Researcher: The target is a bacterial glycosyltransferase family 2 protein: MSHRMQKTDLSLAKLIVIVVPAHNEAAAIGQVIFRIPKQINGIRALPIVVDDGSNDGTCNIARAYGAYVLRHVTNLGAGAATLTGLRAAQALGADIIVTMDADGQHNPDEIEKLVQCLIDGPFDVVIGSRILDPHGMPVTRFMANLLLNALTYVVYGKIVSDSQSGFKVFSRAAVDGLDLRSCGYEICSEIVGEIYRKNLSYKSVPIKSIYTNYSQAKGQHFLNGVNLILGLLTRWVRRI
The starting minibinder is: GPERTFPIKVKDYDGRLADVTVTVREEEDPDTGDIYPAAYLEVPSSVPPDRAGDVFLELIRRLGTPFSVIVIPV

Structure prediction before any mutation:
């Protein structure tokens, strides 16, 4: 393994920023923030919610639960919201940056495991993989994730066990090296592509997902998204 | 508290410094009645909208917690 990117000694890390992009997540966002620990491995953890033009109570609930909120006046897309949060984390001098979805599917108790893997190993990025621990995952979602991983392999030649995972942990140096442009949901796949192009080291770590009635209801529209993801694949091939 | 307005310089698409106008005022949460500071960022079209994050550290220092930042593309 190459250490061409000089890895900062993350055992001395002082700040972890948890970036939570959100659009109309009032039902889940409070519990998500509530469960984020104030310290992770003895390191201060700061939740930042990027409210991407929500028209429900998302922003107010996130603030009331103690998160800093960056609010877009209009919905600019999940990729734009992620970039806003990553830029804020960089500006704050975060040593470790975590991205996490606002819909309650990611178990915040798993953040420590992912962060520890980043600190102990030679990795620039640690990716939470629901496929490596698919316990409780609906069969249709499991099969769709395998399909998207296969498409990512065709496009980038990389096997990533969960290319669509929004649960990622980055060193600050890794984030500084990313050249991200996506506005929409394709940001997750763009990050995988950037890991490949920049020769970043990564590891996939099993995580348990939370499948509530809320998250299952959102998952029922997953098959409608397959045509959108095929269009995303076409965009990746063309490098648009 | 009184409304305060000031510029913060950020890099535009060309790498040049541009002003993001920041207006800070107190807001009331309609559900709880809590009074909190909110920052309204007027981001010119020459500046990517995600540059709002670049000013975040200064806003934390001035506003404390919790607060909201509202990004207004102009």
């Amino acid at each position: 393994m190459s250490h061409r990117m000089q890895k900062t000694d993350l055992s001395l890390a002082k700040l972890i920023v948890i970036v939570v992009p959100a659009h109309n997540e009032a039902a889940a966002i409070g519990q998500v923030i509530f469960r984020i620990p104030k310290q992770i491995n003895g390191i201060r953890a700061l939740p930042i919610v990027v409210d991407d033009g929500s028209n429900d109570g998302t922003c107010n609930i996130a603030r009331a639960y103690g998160a800093y909120v960056l609010r877009h006046v209009t919905n600019l897309g999940a990729g734009a919201a992620t970039l806003t949060g990553l830029r804020a984390a960089q500006a704050l001098g975060a040593d470790i940056i975590v991205t996490m979805d606002a819909d309650g599917q990611h178990n915040p108790d798993e953040i420590e495991k992912l962060v520890q893997c980043l600190i102990d190993g030679p990795f620039d990025v640690v990716i939470g993989s629901r496929i490596l621990d698919p316990h409780g995952m609906p069969v249709t979602r499991f099969m769709a994730n395998l399909l998207l991983n296969a498409l990512t392999y065709v496009v980038y030649g990389k096997i990533v066990s969960d290319s669509q995972s929004g649960f990622k942990v980055f060193s600050r140096a890794a984030v500084d090296g990313l050249d991200l442009r996506s506005c929409g949901y394709e940001i997750c796949s763009e990050i995988v592509g950037e890991i490949y192009r920049k020769n970043l080291s990564y590891k996939s770590v099993p995580i348990k997902s939370i499948y509530t009635n809320y998250s299952q209801a959102k998952g029922q529209h997953f098959l409608n998204g397959v045509n959108l993801i095929l269009g995303l694949l076409t965009r990746w091939v063309r490098r648009i | 508290g009184p409304e305060r307005t000031f510029p913060i310089k950020v890099k535009d698409y060309d790498g040049r410094l541009a002003d993001v106008t920041v207006t800070v005022r107190e807001e009331e949460d309609p559900d709880t009645g809590d009074i909190y500071p909110a920052a309204y960022l007027e981001v010119p079209s020459s500046v990517p909208p995600d540059r709002a994050g670049d000013v975040f550290l200064e806003l934390i220092r001035r506003l404390g917690t919790p607060f909201s930042v509202i990004v207004i593309p102009v």

Modeller: All structures and binding outcomes here are computed predictions, not measurements.

Researcher: Any binding benefit from Y36E+R51Y in the binder?

Modeller: None, it's a large predicted liability. Binder Y36 originally rests against target R63, and binder R51 against the like-charged target R87. The variant has no reliable pose, so neither mutation can be singled out.

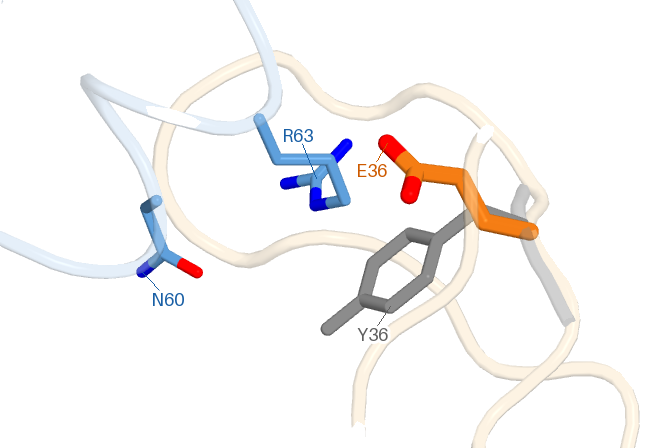
Y36E overlaid on the earlier pose, with the old side chain gray, the new orange, and target N60 and R63 blue. Throughout, dashed lines are the polar contacts of just the one model drawn; the text counts only contacts that most of the models share.

Researcher: What's the verdict on D29Y+I60V?

Modeller: Unfavourable, with weaker predicted binding. Tyrosine touches target R63 but cannot replace aspartate's salt bridge to it. In the binder's helix, the shorter valine keeps target L92 and loses Y68. Either loss could matter.

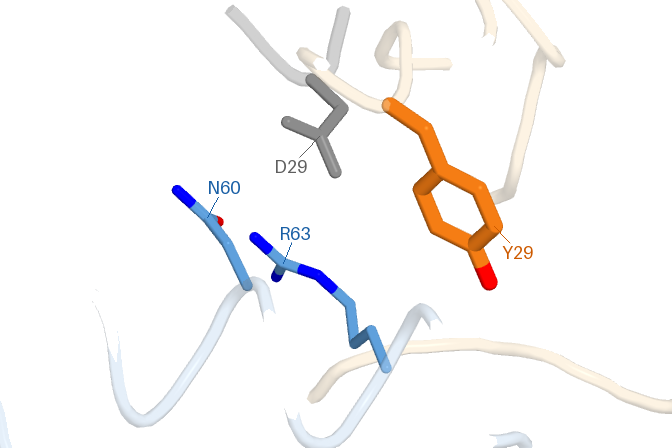
D29Y beside target N60 and R63.

Researcher: Would R51K+V69S make the complex more or less stable?

Modeller: Much less stable, as modelled, with no trustworthy pose. Binder V69 pairs backbones with a target strand and leans on target L70. Polar serine may suit that spot poorly, though the lysine could also contribute.

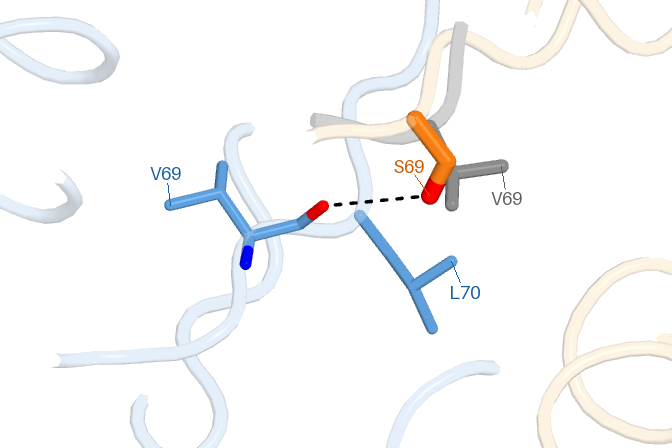
Binder V69S beside target V69 and L70.

Researcher: Does P49I+L57A improve binding?

Modeller: Yes, the predicted gain is large, and this becomes the incumbent. Both mutations lie in the binder's helix. Isoleucine keeps target L76 and adds H72, while alanine keeps target L92 and adds A91. Binder R61 also gains a hydrogen bond to the backbone of target A91, perhaps because alanine lets the helix settle closer.

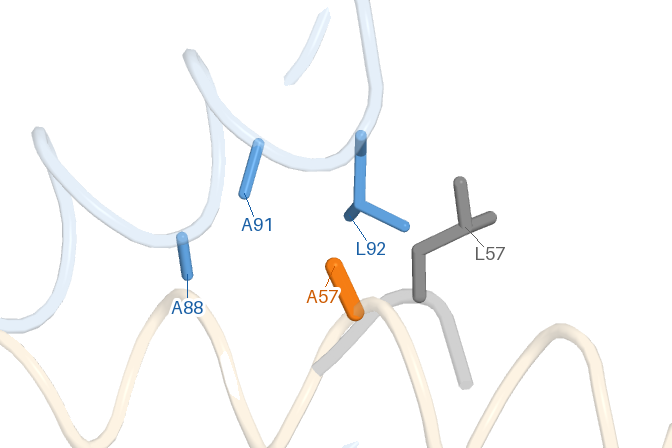
L57A beside target A88, A91 and L92.

Researcher: Is D29T+V69Y enhancing, neutral or detrimental for affinity?

Modeller: Strongly detrimental, by prediction. Threonine trades the salt bridge with target R63 for a hydrogen bond, and binder I49 loses target H72. Tyrosine preserves valine's contacts, so they don't reveal whether its bulk hurts.

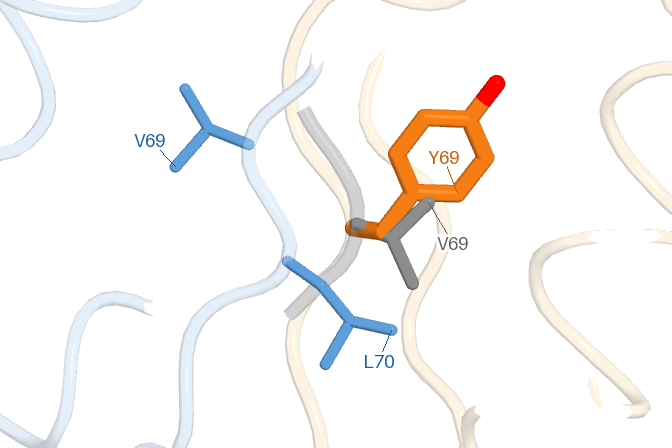
Binder V69Y beside target V69 and L70.

Researcher: I need a binder at least as good as the incumbent. Does D54W+P66V clear that bar?

Modeller: No, its predicted binding falls short. Tryptophan touches target A91 but gives up the salt bridge to target R87, where an acidic neighbour seems preferable. Binder loop position 66 only grazes target Y68 either way.

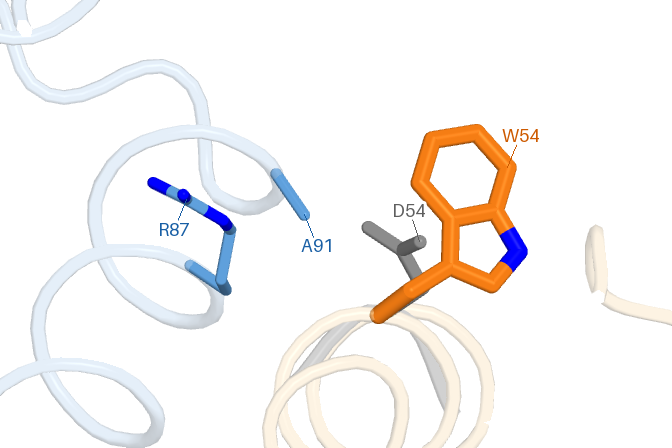
D54W beside target R87 and A91.

Researcher: Any benefit from Y36G+A52G?

Modeller: None, it's a severe computed liability, with no dependable pose. The ring that lay against target R63 is gone. Binder A52 hardly reaches target L70, but glycine there may loosen the binder's helix.

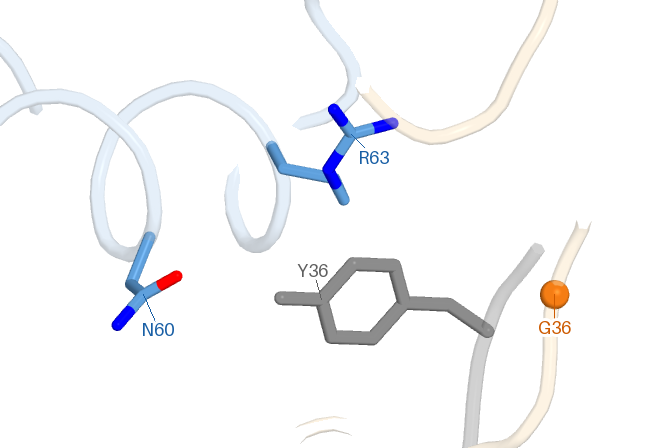
Y36G beside target N60 and R63.

Researcher: What's the verdict on D29R+D50V?

Modeller: Unfavourable, with far weaker binding expected. Valine keeps target L83 and adds A80. Arginine, however, replaces the acidic partner of target R63 with a like charge that scarcely makes contact, which is the likelier cost.

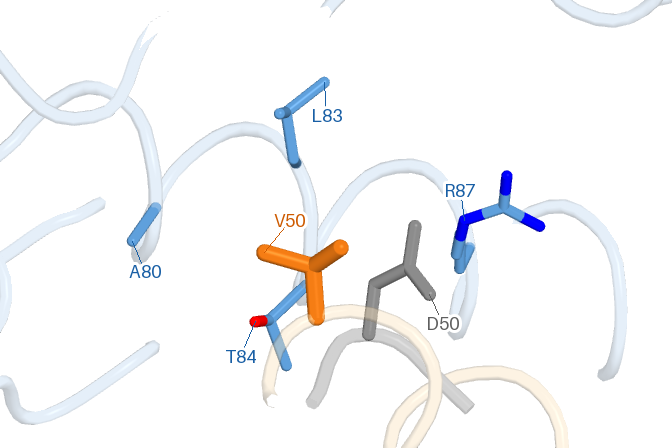
D50V beside target A80, L83, T84 and R87.

Researcher: With D54E+V71P, would the complex be more or less stable?

Modeller: About equally stable in the prediction, so the incumbent stays. Glutamate lies against target R87 and A91, keeping its charge without the salt bridge. Proline, which lacks a backbone NH, loses valine's hydrogen bonds to target R71 and V73 and touches L70. New contacts, including a hydrogen bond from binder G64 to target Y68, may compensate.

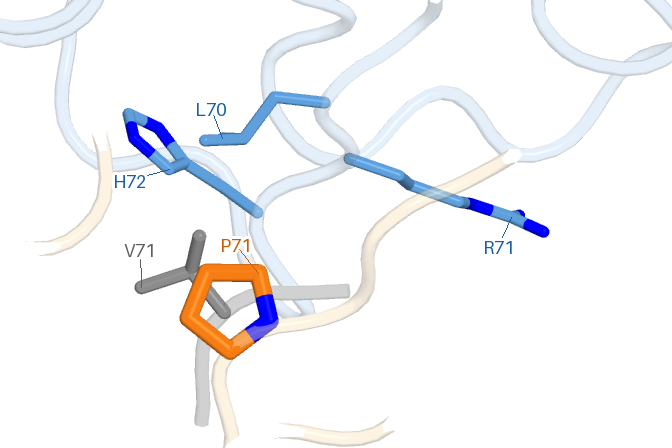
V71P beside target L70, R71 and H72.

Researcher: Does D50N+I60R improve binding?

Modeller: No, it makes modelled binding worse. Asparagine adds target T84 and R87, but arginine loses target Y68 and brings positive charge near target R44, a plausible penalty. Binder R61 also loses its hydrogen bond.

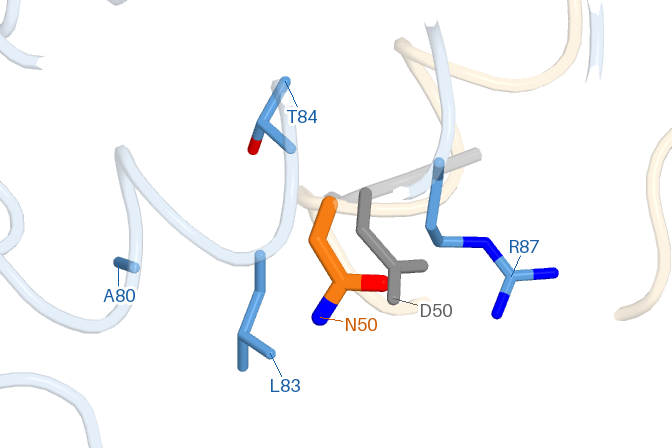
D50N beside target A80, L83, T84 and R87.

Researcher: How would you classify A52L+V71F?

Modeller: Detrimental to predicted affinity. Leucine merely brushes target L70 and T84. Phenylalanine still touches target R71, but binder positions 69 and 71 both lose their backbone hydrogen bonds to the target, suggesting that added bulk disturbs the strand pairing.

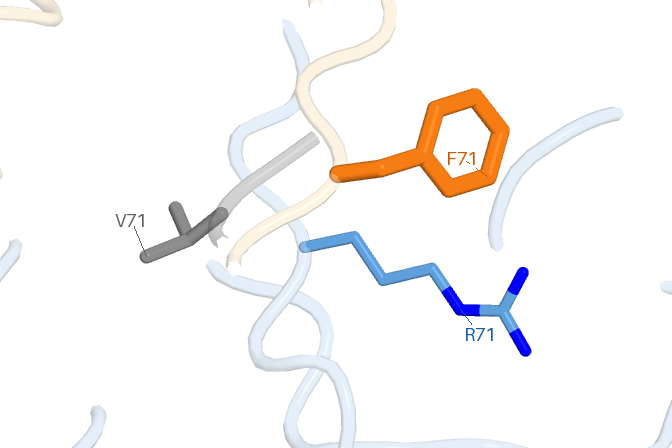
V71F beside target R71, with the old binder overlaid on the new pose.

Researcher: Does V69W+V71S at least match the incumbent?

Modeller: No, it's predicted to fall far short. Tryptophan leaves target L70 for C59 and R71, while serine makes only glancing contact. Both positions lose their backbone hydrogen bonds to the target, again pointing to disrupted pairing.

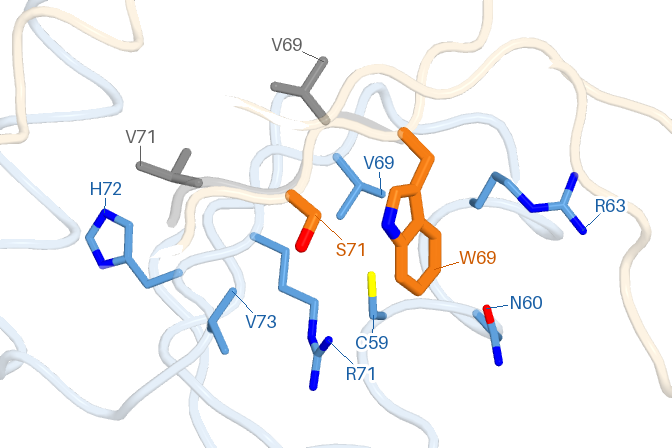
Binder V69W+V71S beside target C59, V69, R71, H72 and V73.

Researcher: Any benefit from D54K+F56Y?

Modeller: None, it's a major predicted liability. Lysine reverses the charge that paired with target R87. Binder F56 sits among target I48, Y68, L70 and A88; tyrosine loses the last and hydrogen-bonds to the backbone of target V69. Either the charge reversal or a hydroxyl in that hydrophobic patch could be responsible.

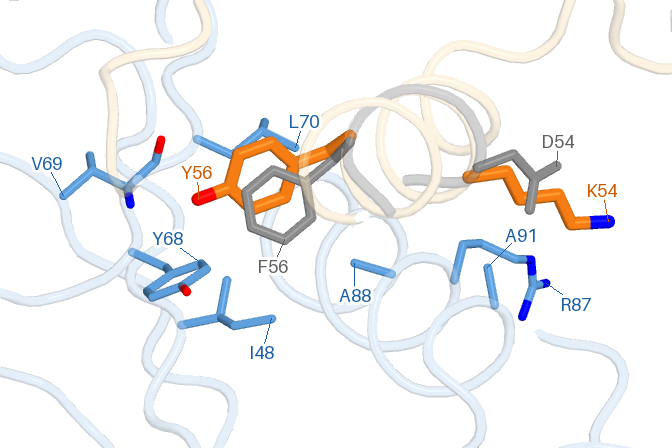
D54K+F56Y beside target I48, Y68, V69, L70 and R87.

Researcher: What's the verdict on S68I+V69A?

Modeller: Favourable: predicted binding improves, making this the incumbent. Serine made little contact, whereas isoleucine nestles against target C59, N60 and R63. Alanine gives up target L70 but keeps the strand pairing, and binder D34 gains a salt bridge to target R63. These gains apparently outweigh contacts lost by binder I49 and D50.

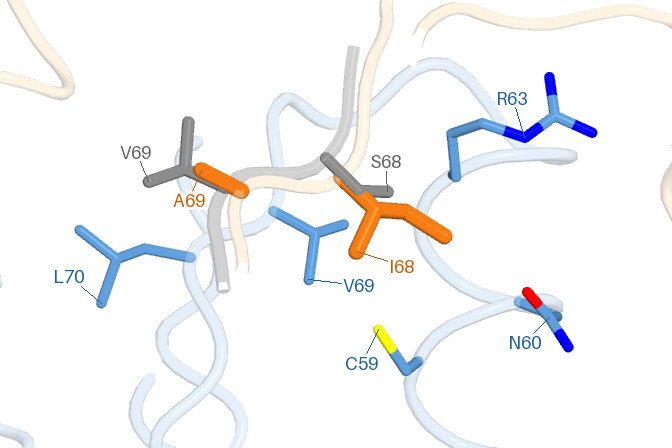
Binder S68I+V69A beside target C59, N60, R63, V69 and L70.

Researcher: Would A57W+T65W make that complex more or less stable?

Modeller: Far less stable, as computed. Binder W65, in a loop, gains contact with target G66, A67 and Y68. But binder W57 loses target L92, binder F56 loses target I48, and binder R61 loses its hydrogen bond. A large ring at 57 probably displaces the helix.

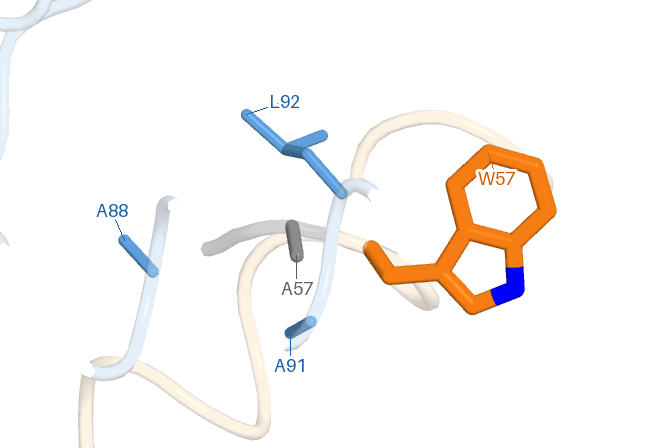
A57W beside target A88, A91 and L92.

Researcher: Which design ranks highest overall?

Modeller: The one carrying P49I+L57A+S68I+V69A. It has a confidently modelled interface and far better predicted binding than the start: GPERTFPIKVKDYDGRLADVTVTVREEEDPDTGDIYPAAYLEVPSSVPIDRAGDVFAELIRRLGTPFIAIVIPV

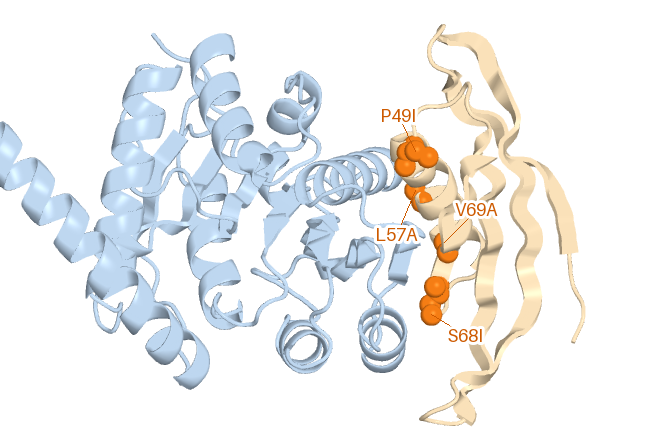
The final complex, with the target pale blue, the binder pale orange, and side chains that differ from the start as orange spheres.

Researcher: What does this target want from a binder?

Modeller: The mutations come in pairs, so individual preferences are inferences. The predictions favour a strand whose positions 67, 69 and 71 hydrogen-bond to the backbone of target V69 and R71. On the binder, that goes with isoleucine at 68 and compact nonpolar side chains at 69 and 71.

They also favour a helix with hydrophobic F56 and I60 against target Y68, and a small residue at 57 facing target A91 and L92. Around that core, binder D29, D34 and Y36 engage target R63, and an acid at binder 54 faces target R87.

They argue against removing the binder's acids at 29 or 54 or its ring at 36, adding bulk at 57 or positive charge at 60, and placing aromatics or serine at 69 or 71.